# Design review of a minibinder against YlqD

Target, the YlqD protein from Bacillaceae: MKILQTVVVKQILTENSRNELLEKYRSKKRQLEKETDQLRFELRKFEKSKKFQPENVRKHFEKEIQMRQEKIKLLDFQCEQLHMLPLGSELKETEVQALIDVNVGDRWDELVNGKTIIIKDGIVAEIRER

Starting design, a 64-residue minibinder: MDIEEKLAGFSDNPEVRAAIRELSKNPELFRAFEKRVKSGASVEDELISLVVKLVVRSDADSDQ

Backbone model:
Amino acid sequence: MKILQTVVVKQILTENSRNELLEKYRSKKRQLEKETDQLRFELRKFEKSKKFQPENVRKHFEKEIQMRQEKIKLLDFQCEQLHMLPLGSELKETEVQALIDVNVGDRWDELVNGKTIIIKDGIVAEIRER
Amino acid sequence: MDIEEKLAGFSDNPEVRAAIRELSKNPELFRAFEKRVKSGASVEDELISLVVKLVVRSDADSDQ
Repeated sequence: MKILQTVVVKQILTENSRNELLEKYRSKKRQLEKETDQLRFELRKFEKSKKFQPENVRKHFEKEIQMRQEKIKLLDFQCEQLHMLPLGSELKETEVQALIDVNVGDRWDELVNGKTIIIKDGIVAEIRER
Repeated sequence: MDIEEKLAGFSDNPEVRAAIRELSKNPELFRAFEKRVKSGASVEDELISLVVKLVVRSDADSDQ
């Protein structure tokens, strides 16, 4: 019988992977900043129109702006953490699902203690039993 | 009928016209919009909400 098991994927922080993660976060931040600027520009155009209630327009736009500002703060914090971590640190990257066989006689605790995949610079460096 | 007449009153903003055009191109979107308005939602609120979504033009979640 087969069941799904969650397998944790971690990556080893190298100079290369640090730089790649930093650029990924900076790219996401730049996109959020662009969207925030677009929202602010359109908000000003809407505020000049007499067709809409100003408080109502502001409420909708400011909600979306503030949500993006909070995401930017999180990304800034994540970049700061990446600079502080020593090289060789293991960072959780994702989780994947694996199909595993369950047979009569198997030790249940060994089955439910999932494996961890360790990636270094895009290559599986270790599969760790847990 | 009332919804189409109300929409015409908002059409002097290019982004609002884009939102109205999106409603006309997508019958499911228009039907959902119409259902919400007929249930008591403001045409203004629903239109502003649609404009905000169109301004940020994202085909996918912003966390790539």

The site lay along two helical stretches of the target and the loop between them. It offered the nonpolar side chains of L39, F46, F52, V57 and F61, among charged and polar residues such as E35, Q38, E42, K51, N56, H60 and E64.

The starting binder met this surface mainly with its fourth helix. Binder E44 and D45 sat by the target loop and the helix after it, I48, V51 and V52 covered the aromatic residues, and V55 and V56 reached toward target L39. From earlier in the binder chain, G9 and D12 touched target K51, while F10 and V16 leaned on target F52. All structures and binding effects described here came from computation, and none was measured in an experiment.

1. E44V, in the binder's fourth helix, was expected to make a weaker binder than the starting design. The glutamate had rested against target F52 and formed a hydrogen bond to the backbone of target Q53. Valine is shorter and its side chain cannot form that bond, which may explain the loss. However, the variant could not be placed reliably on the target, so its contacts were unknown. The starting design remained the current lead.

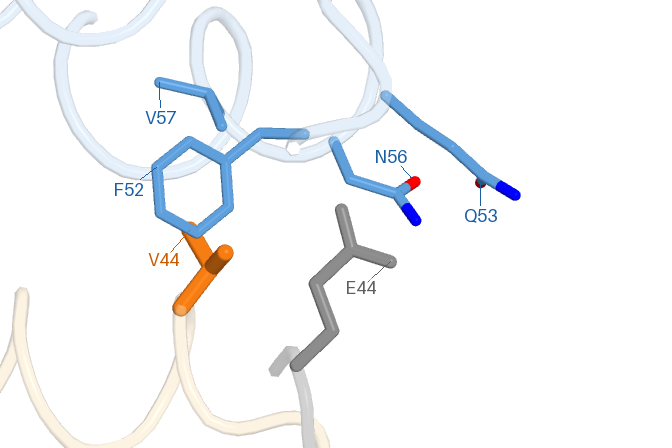
Binder mutation E44V, with the old side chain in gray, the new one in orange, and target F52, Q53, N56 and V57 in blue. Dashes in these pictures mark polar contacts in a single prediction; the discussion ignores those that don't recur across predictions.

2. F10Y, in the first helix, left predicted binding about the same. Either ring lay against target F52, and the added hydroxyl found no hydrogen-bond partner on the target. Elsewhere, binder V56 gained contact with target R68 and binder D45 stopped packing against target H60. The mutation was not kept.

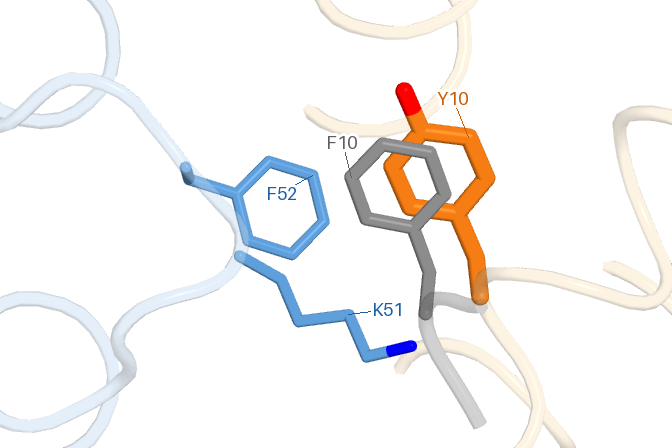
Binder mutation F10Y beside target K51 and F52.

3. With S62M, late in the fourth helix, the variant was expected to bind much like the current lead. Neither serine nor methionine made a lasting contact with the target, so the larger nonpolar side chain apparently had nothing to bury itself against. Serine stayed.

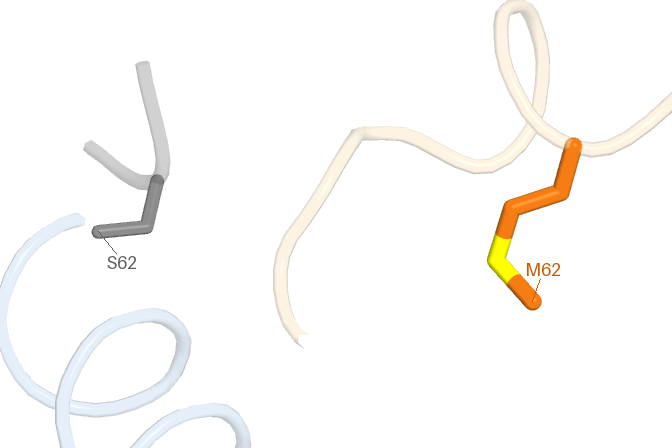
Binder mutation S62M, with the old binder overlaid on the new pose and no target residue near enough to draw.

4. G9D, in the first helix, made no appreciable difference to expected binding. Both residues formed a hydrogen bond to target K51 through the binder backbone, an interaction that needs no particular side chain. The new carboxylate formed no salt bridge with that lysine. Binder V56 again picked up target R68, and the mutation was set aside.

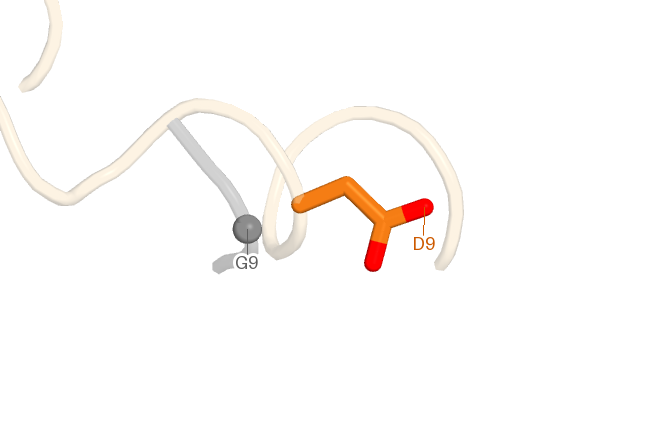
Binder mutation G9D, with no target residue close enough to be shown.

5. Q64L, at the binder's C-terminus, was expected to give neither a stronger nor a weaker binder. The glutamine had only grazed target K28, and leucine held no consistent contact. A chain end is often mobile, which may have left little to gain there. The contact between binder V56 and target R68 appeared once more, but the starting design was still the current lead.

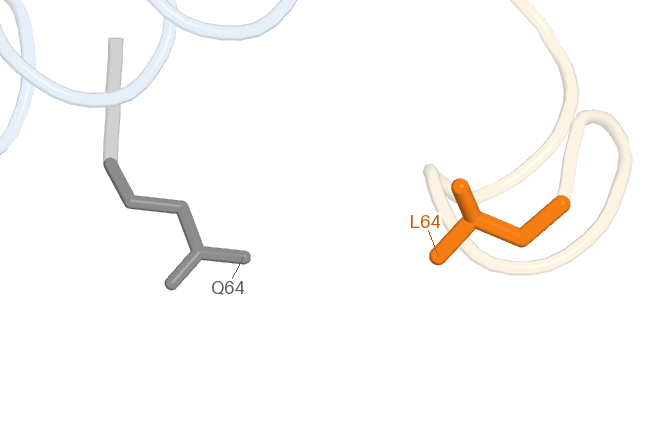
Binder mutation Q64L, with the old binder superimposed on the new pose and no target residue within drawing range.

6. I48L, in the fourth helix, produced a variant expected to be a stronger binder. Isoleucine had sat among target F52, N56, V57, H60 and F61. Leucine kept these neighbors except F61, which it exchanged for target F46, and binder E15 also came to lie against F46. The two side chains are the same size but branch at different points, so the gain probably came from a better fit of shape to this aromatic patch. This variant became the current lead.

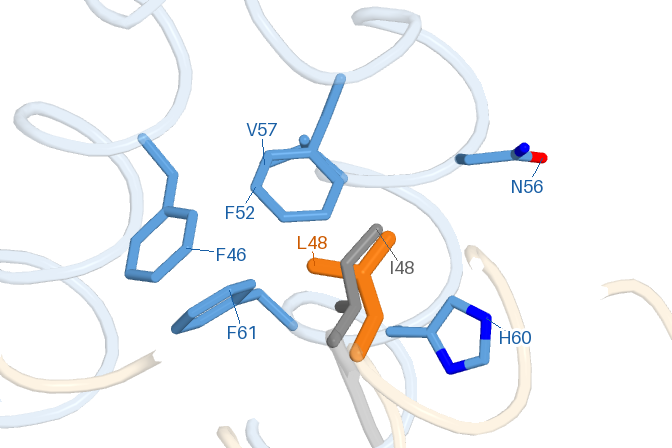
Binder mutation I48L among target F46, F52, N56, V57, H60 and F61.

7. A stronger binder was expected from D59V, farther along the same helix. The aspartate had made no stable contact, whereas valine settled against target K34, E35 and Q38. Those residues have polar tips, but their methylene stems can support a small nonpolar group. Removing a negative charge near target E35 may also have helped. D59V joined I48L in the current lead.

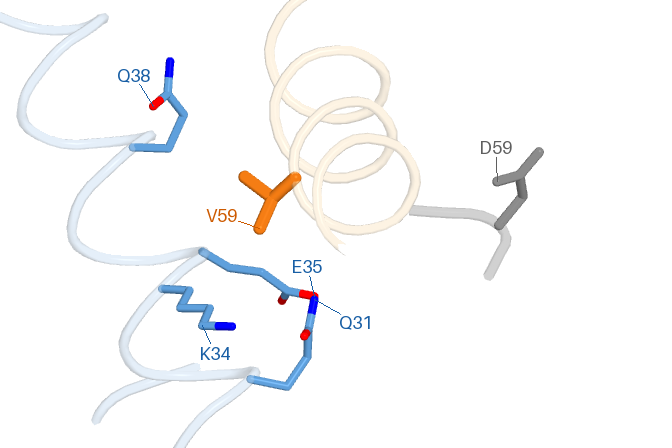
Binder mutation D59V near target Q31, K34, E35 and Q38, with the old binder overlaid on the new pose.

8. L48I restored the original residue at this position and was expected to weaken binding. The side chain gave up target F46 and returned to target F61. Binder N13 lost its own contact with F46, binder E44 no longer lay against target N56, and binder D45 traded a salt bridge with target K59 for a hydrogen bond to N56. Leucine therefore seemed to influence how the surrounding interface was seated, and it was retained.

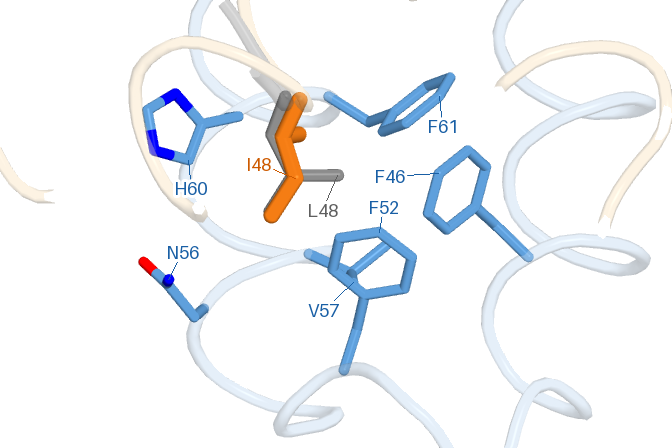
Binder mutation L48I with target F46, F52, N56, V57, H60 and F61.

9. The A60R variant, altered near the end of the fourth helix, was expected to be a stronger binder than the current lead. Alanine had just brushed target Q31. Arginine lay along target E35 and formed a salt bridge with it. That pairing apparently outweighed both the nearby positive charge of target R68 and the loss of packing between binder D45 and target H60. A60R was carried forward, giving I48L/D59V/A60R.

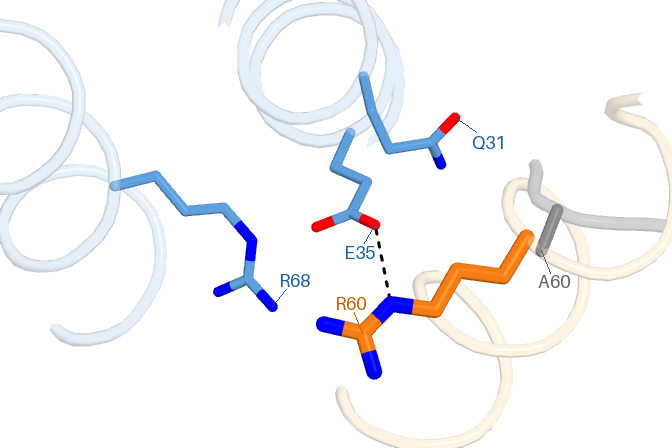
Binder mutation A60R beside target Q31, E35 and R68.

10. V59N was expected to yield a weaker binder. Where valine had touched target K34, E35 and Q38, asparagine reached only K34. Salt bridges from binder E15 to target K45 and from binder D63 to target K34 also disappeared. Since neutral asparagine fell short of valine, as aspartate had, valine's advantage probably involved nonpolar packing beyond the simple removal of a charge. Valine stayed.

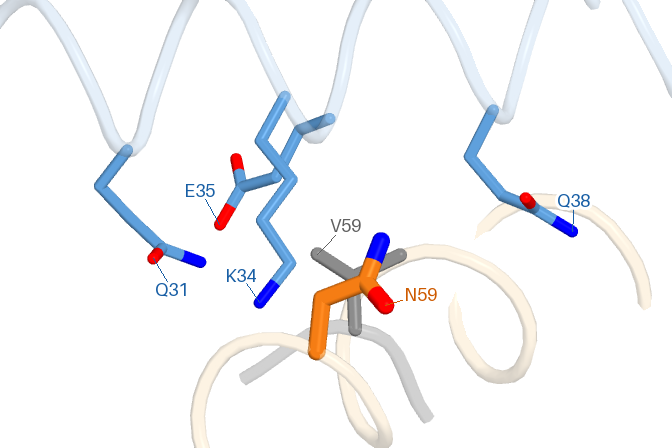
Binder mutation V59N next to target Q31, K34, E35 and Q38.

11. L48I, now tried with binder R60 present, again gave a variant expected to be a weaker binder. As before, isoleucine contacted target F61 in place of F46, and binder D45 lost its salt bridge with target K59, instead bonding to target N56 and resting on target H60. Binder E15 lost contact with F46, as did binder V52 with H60. The preference for leucine thus held in this background too, and the current lead was unchanged.

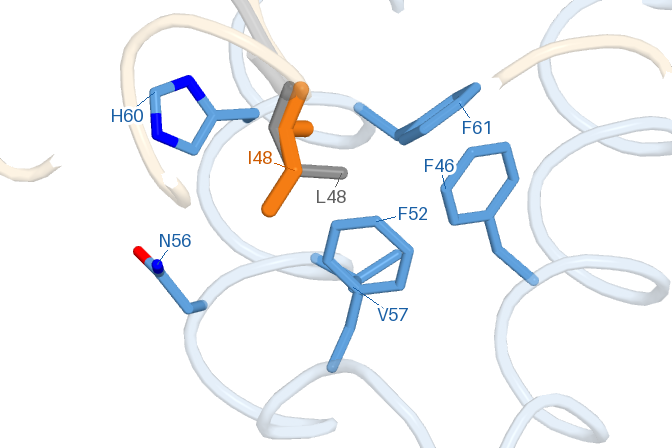
Binder mutation L48I surrounded by target F46, F52, N56, V57, H60 and F61.

12. Weaker binding was predicted for V52A, in the middle of the fourth helix. Valine had spanned target H60, F61 and E64, but alanine retained only F61, probably leaving the center of the interface underfilled. Binder G9 and F10 lost their contacts with target K51, and binder E44 its packing against target N56. A new salt bridge from binder D12 to K51 and a contact from binder S49 to H60 evidently did not compensate. The mutation was dropped.

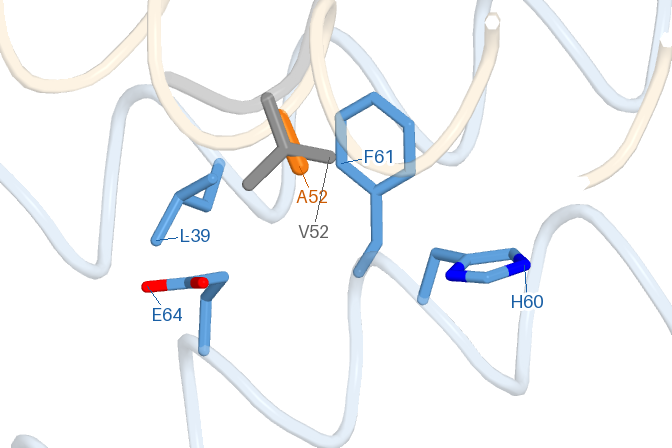
Binder mutation V52A with target L39, H60, F61 and E64.

13. R60L was expected to bind more weakly than the current lead. Leucine rested against target Q31 and lost both the packing and the salt bridge with target E35. It also removed the like-charge pairing with target R68, but any relief appeared too small to offset that loss. Together with the alanine result, this suggested that binder position 60 benefited from reach and positive charge more than from nonpolar bulk. Arginine was kept.

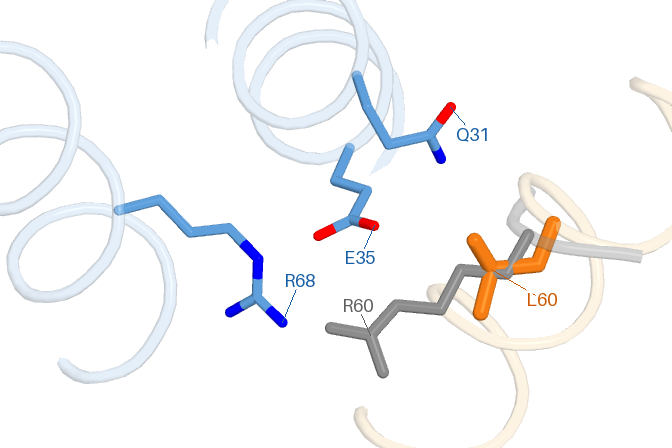
Binder mutation R60L near target Q31, E35 and R68.

14. With D45F, early in the fourth helix, a weaker binder was expected. Aspartate had formed a salt bridge with target K59 and a hydrogen bond with target H60. Phenylalanine lay against both residues and had a backbone hydrogen bond to H60, but it could not pair with the lysine's charge. Aromatic packing seemed a poor substitute at this polar spot, and D45 remained.

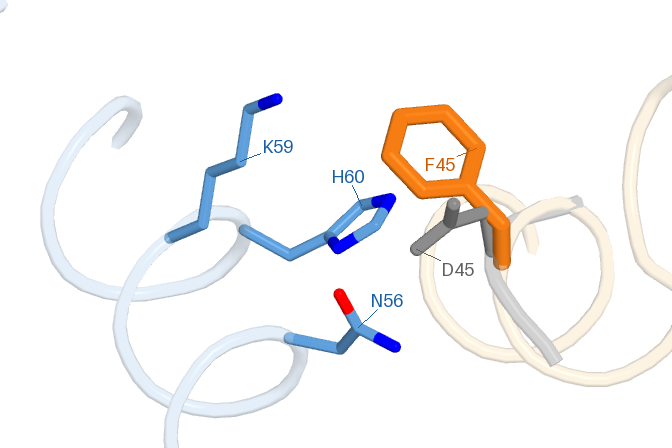
Binder mutation D45F beside target N56, K59 and H60.

15. N13L/V56I changed the loop after the first helix along with the fourth helix, and was expected to be a stronger binder. L13 kept the asparagine's contact with target F46 and added target S49. I56 kept the valine's contacts with target L39 and R68, while exchanging target E35 for E64. Binder D12 gained a salt bridge with target K51 and binder E15 packed against target K45, although binder G9 and F10 lost K51 and binder E44 stopped packing against target N56. Added nonpolar surface near target F46 or L39 could explain the gain, but neither mutation was tried alone, so neither could be credited. Both entered the current lead.

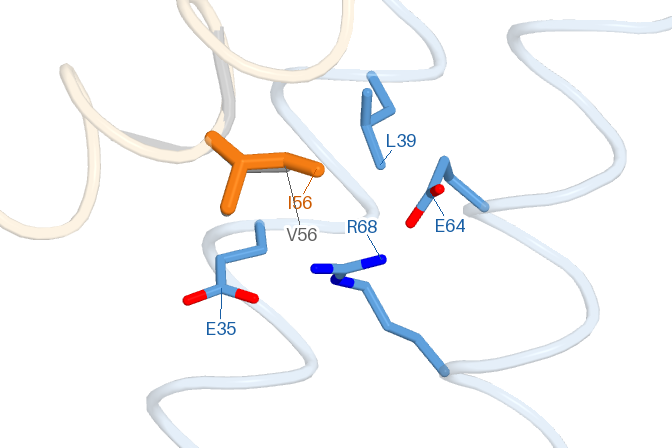
Binder mutation V56I among target E35, L39, E64 and R68.

16. L29V, in the third helix, left expected binding essentially level. Neither side chain engaged the target in a sustained way. Binder V55 lost its contact with target Q38 without evident cost, and the mutation was not adopted.

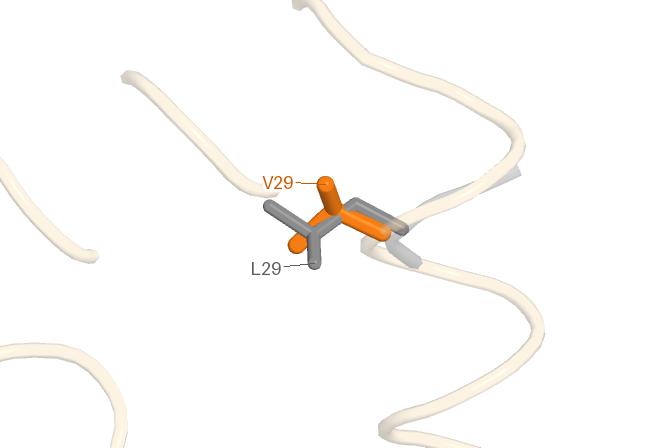
Binder mutation L29V, with no target residue near enough to appear.

The best design overall was N13L/I48L/V56I/D59V/A60R, from variant 15. It was expected to be a far stronger binder than the starting design, and its interface was predicted with confidence.

Final design: MDIEEKLAGFSDLPEVRAAIRELSKNPELFRAFEKRVKSGASVEDELLSLVVKLVIRSVRDSDQ

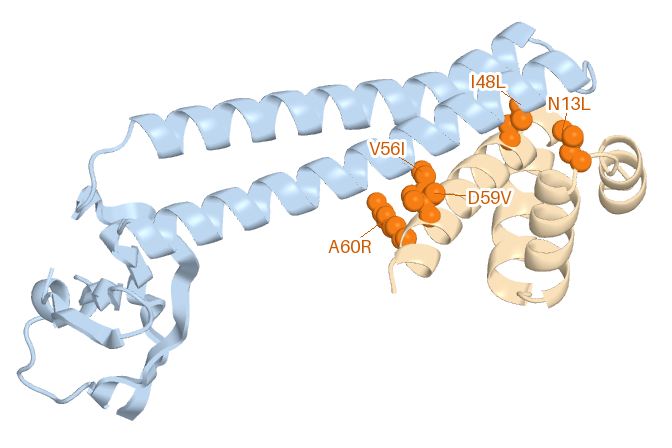
The whole final complex, with the target in pale blue, the binder in pale orange, and side chains that differ from the start as orange spheres.

Against this target, the predictions favored a binder helix with a closely fitted nonpolar face. At binder position 48, leucine reaching target F46 was consistently preferred to isoleucine. Position 52 did better with valine than alanine against target H60, F61 and E64, and valine at 59 extended the face onto target K34, E35 and Q38. Binder L13 and I56 were favored as a pair. Binder F10, V16, L47 and V51 completed the cover over target F46 and F52, though only F10 among them was varied.

Around that face, the predictions favored polar side chains with specific partners: binder R60 with target E35, binder D45 with target K59 and H60, and, less certainly, binder E44 with the backbone of target Q53. They argued against nonpolar replacements at those positions, a smaller side chain at 52, and aspartate or asparagine at 59. The mutations tried at binder positions 9, 10, 29, 62 and 64 found no new target partner for the altered side chain and brought no predicted benefit.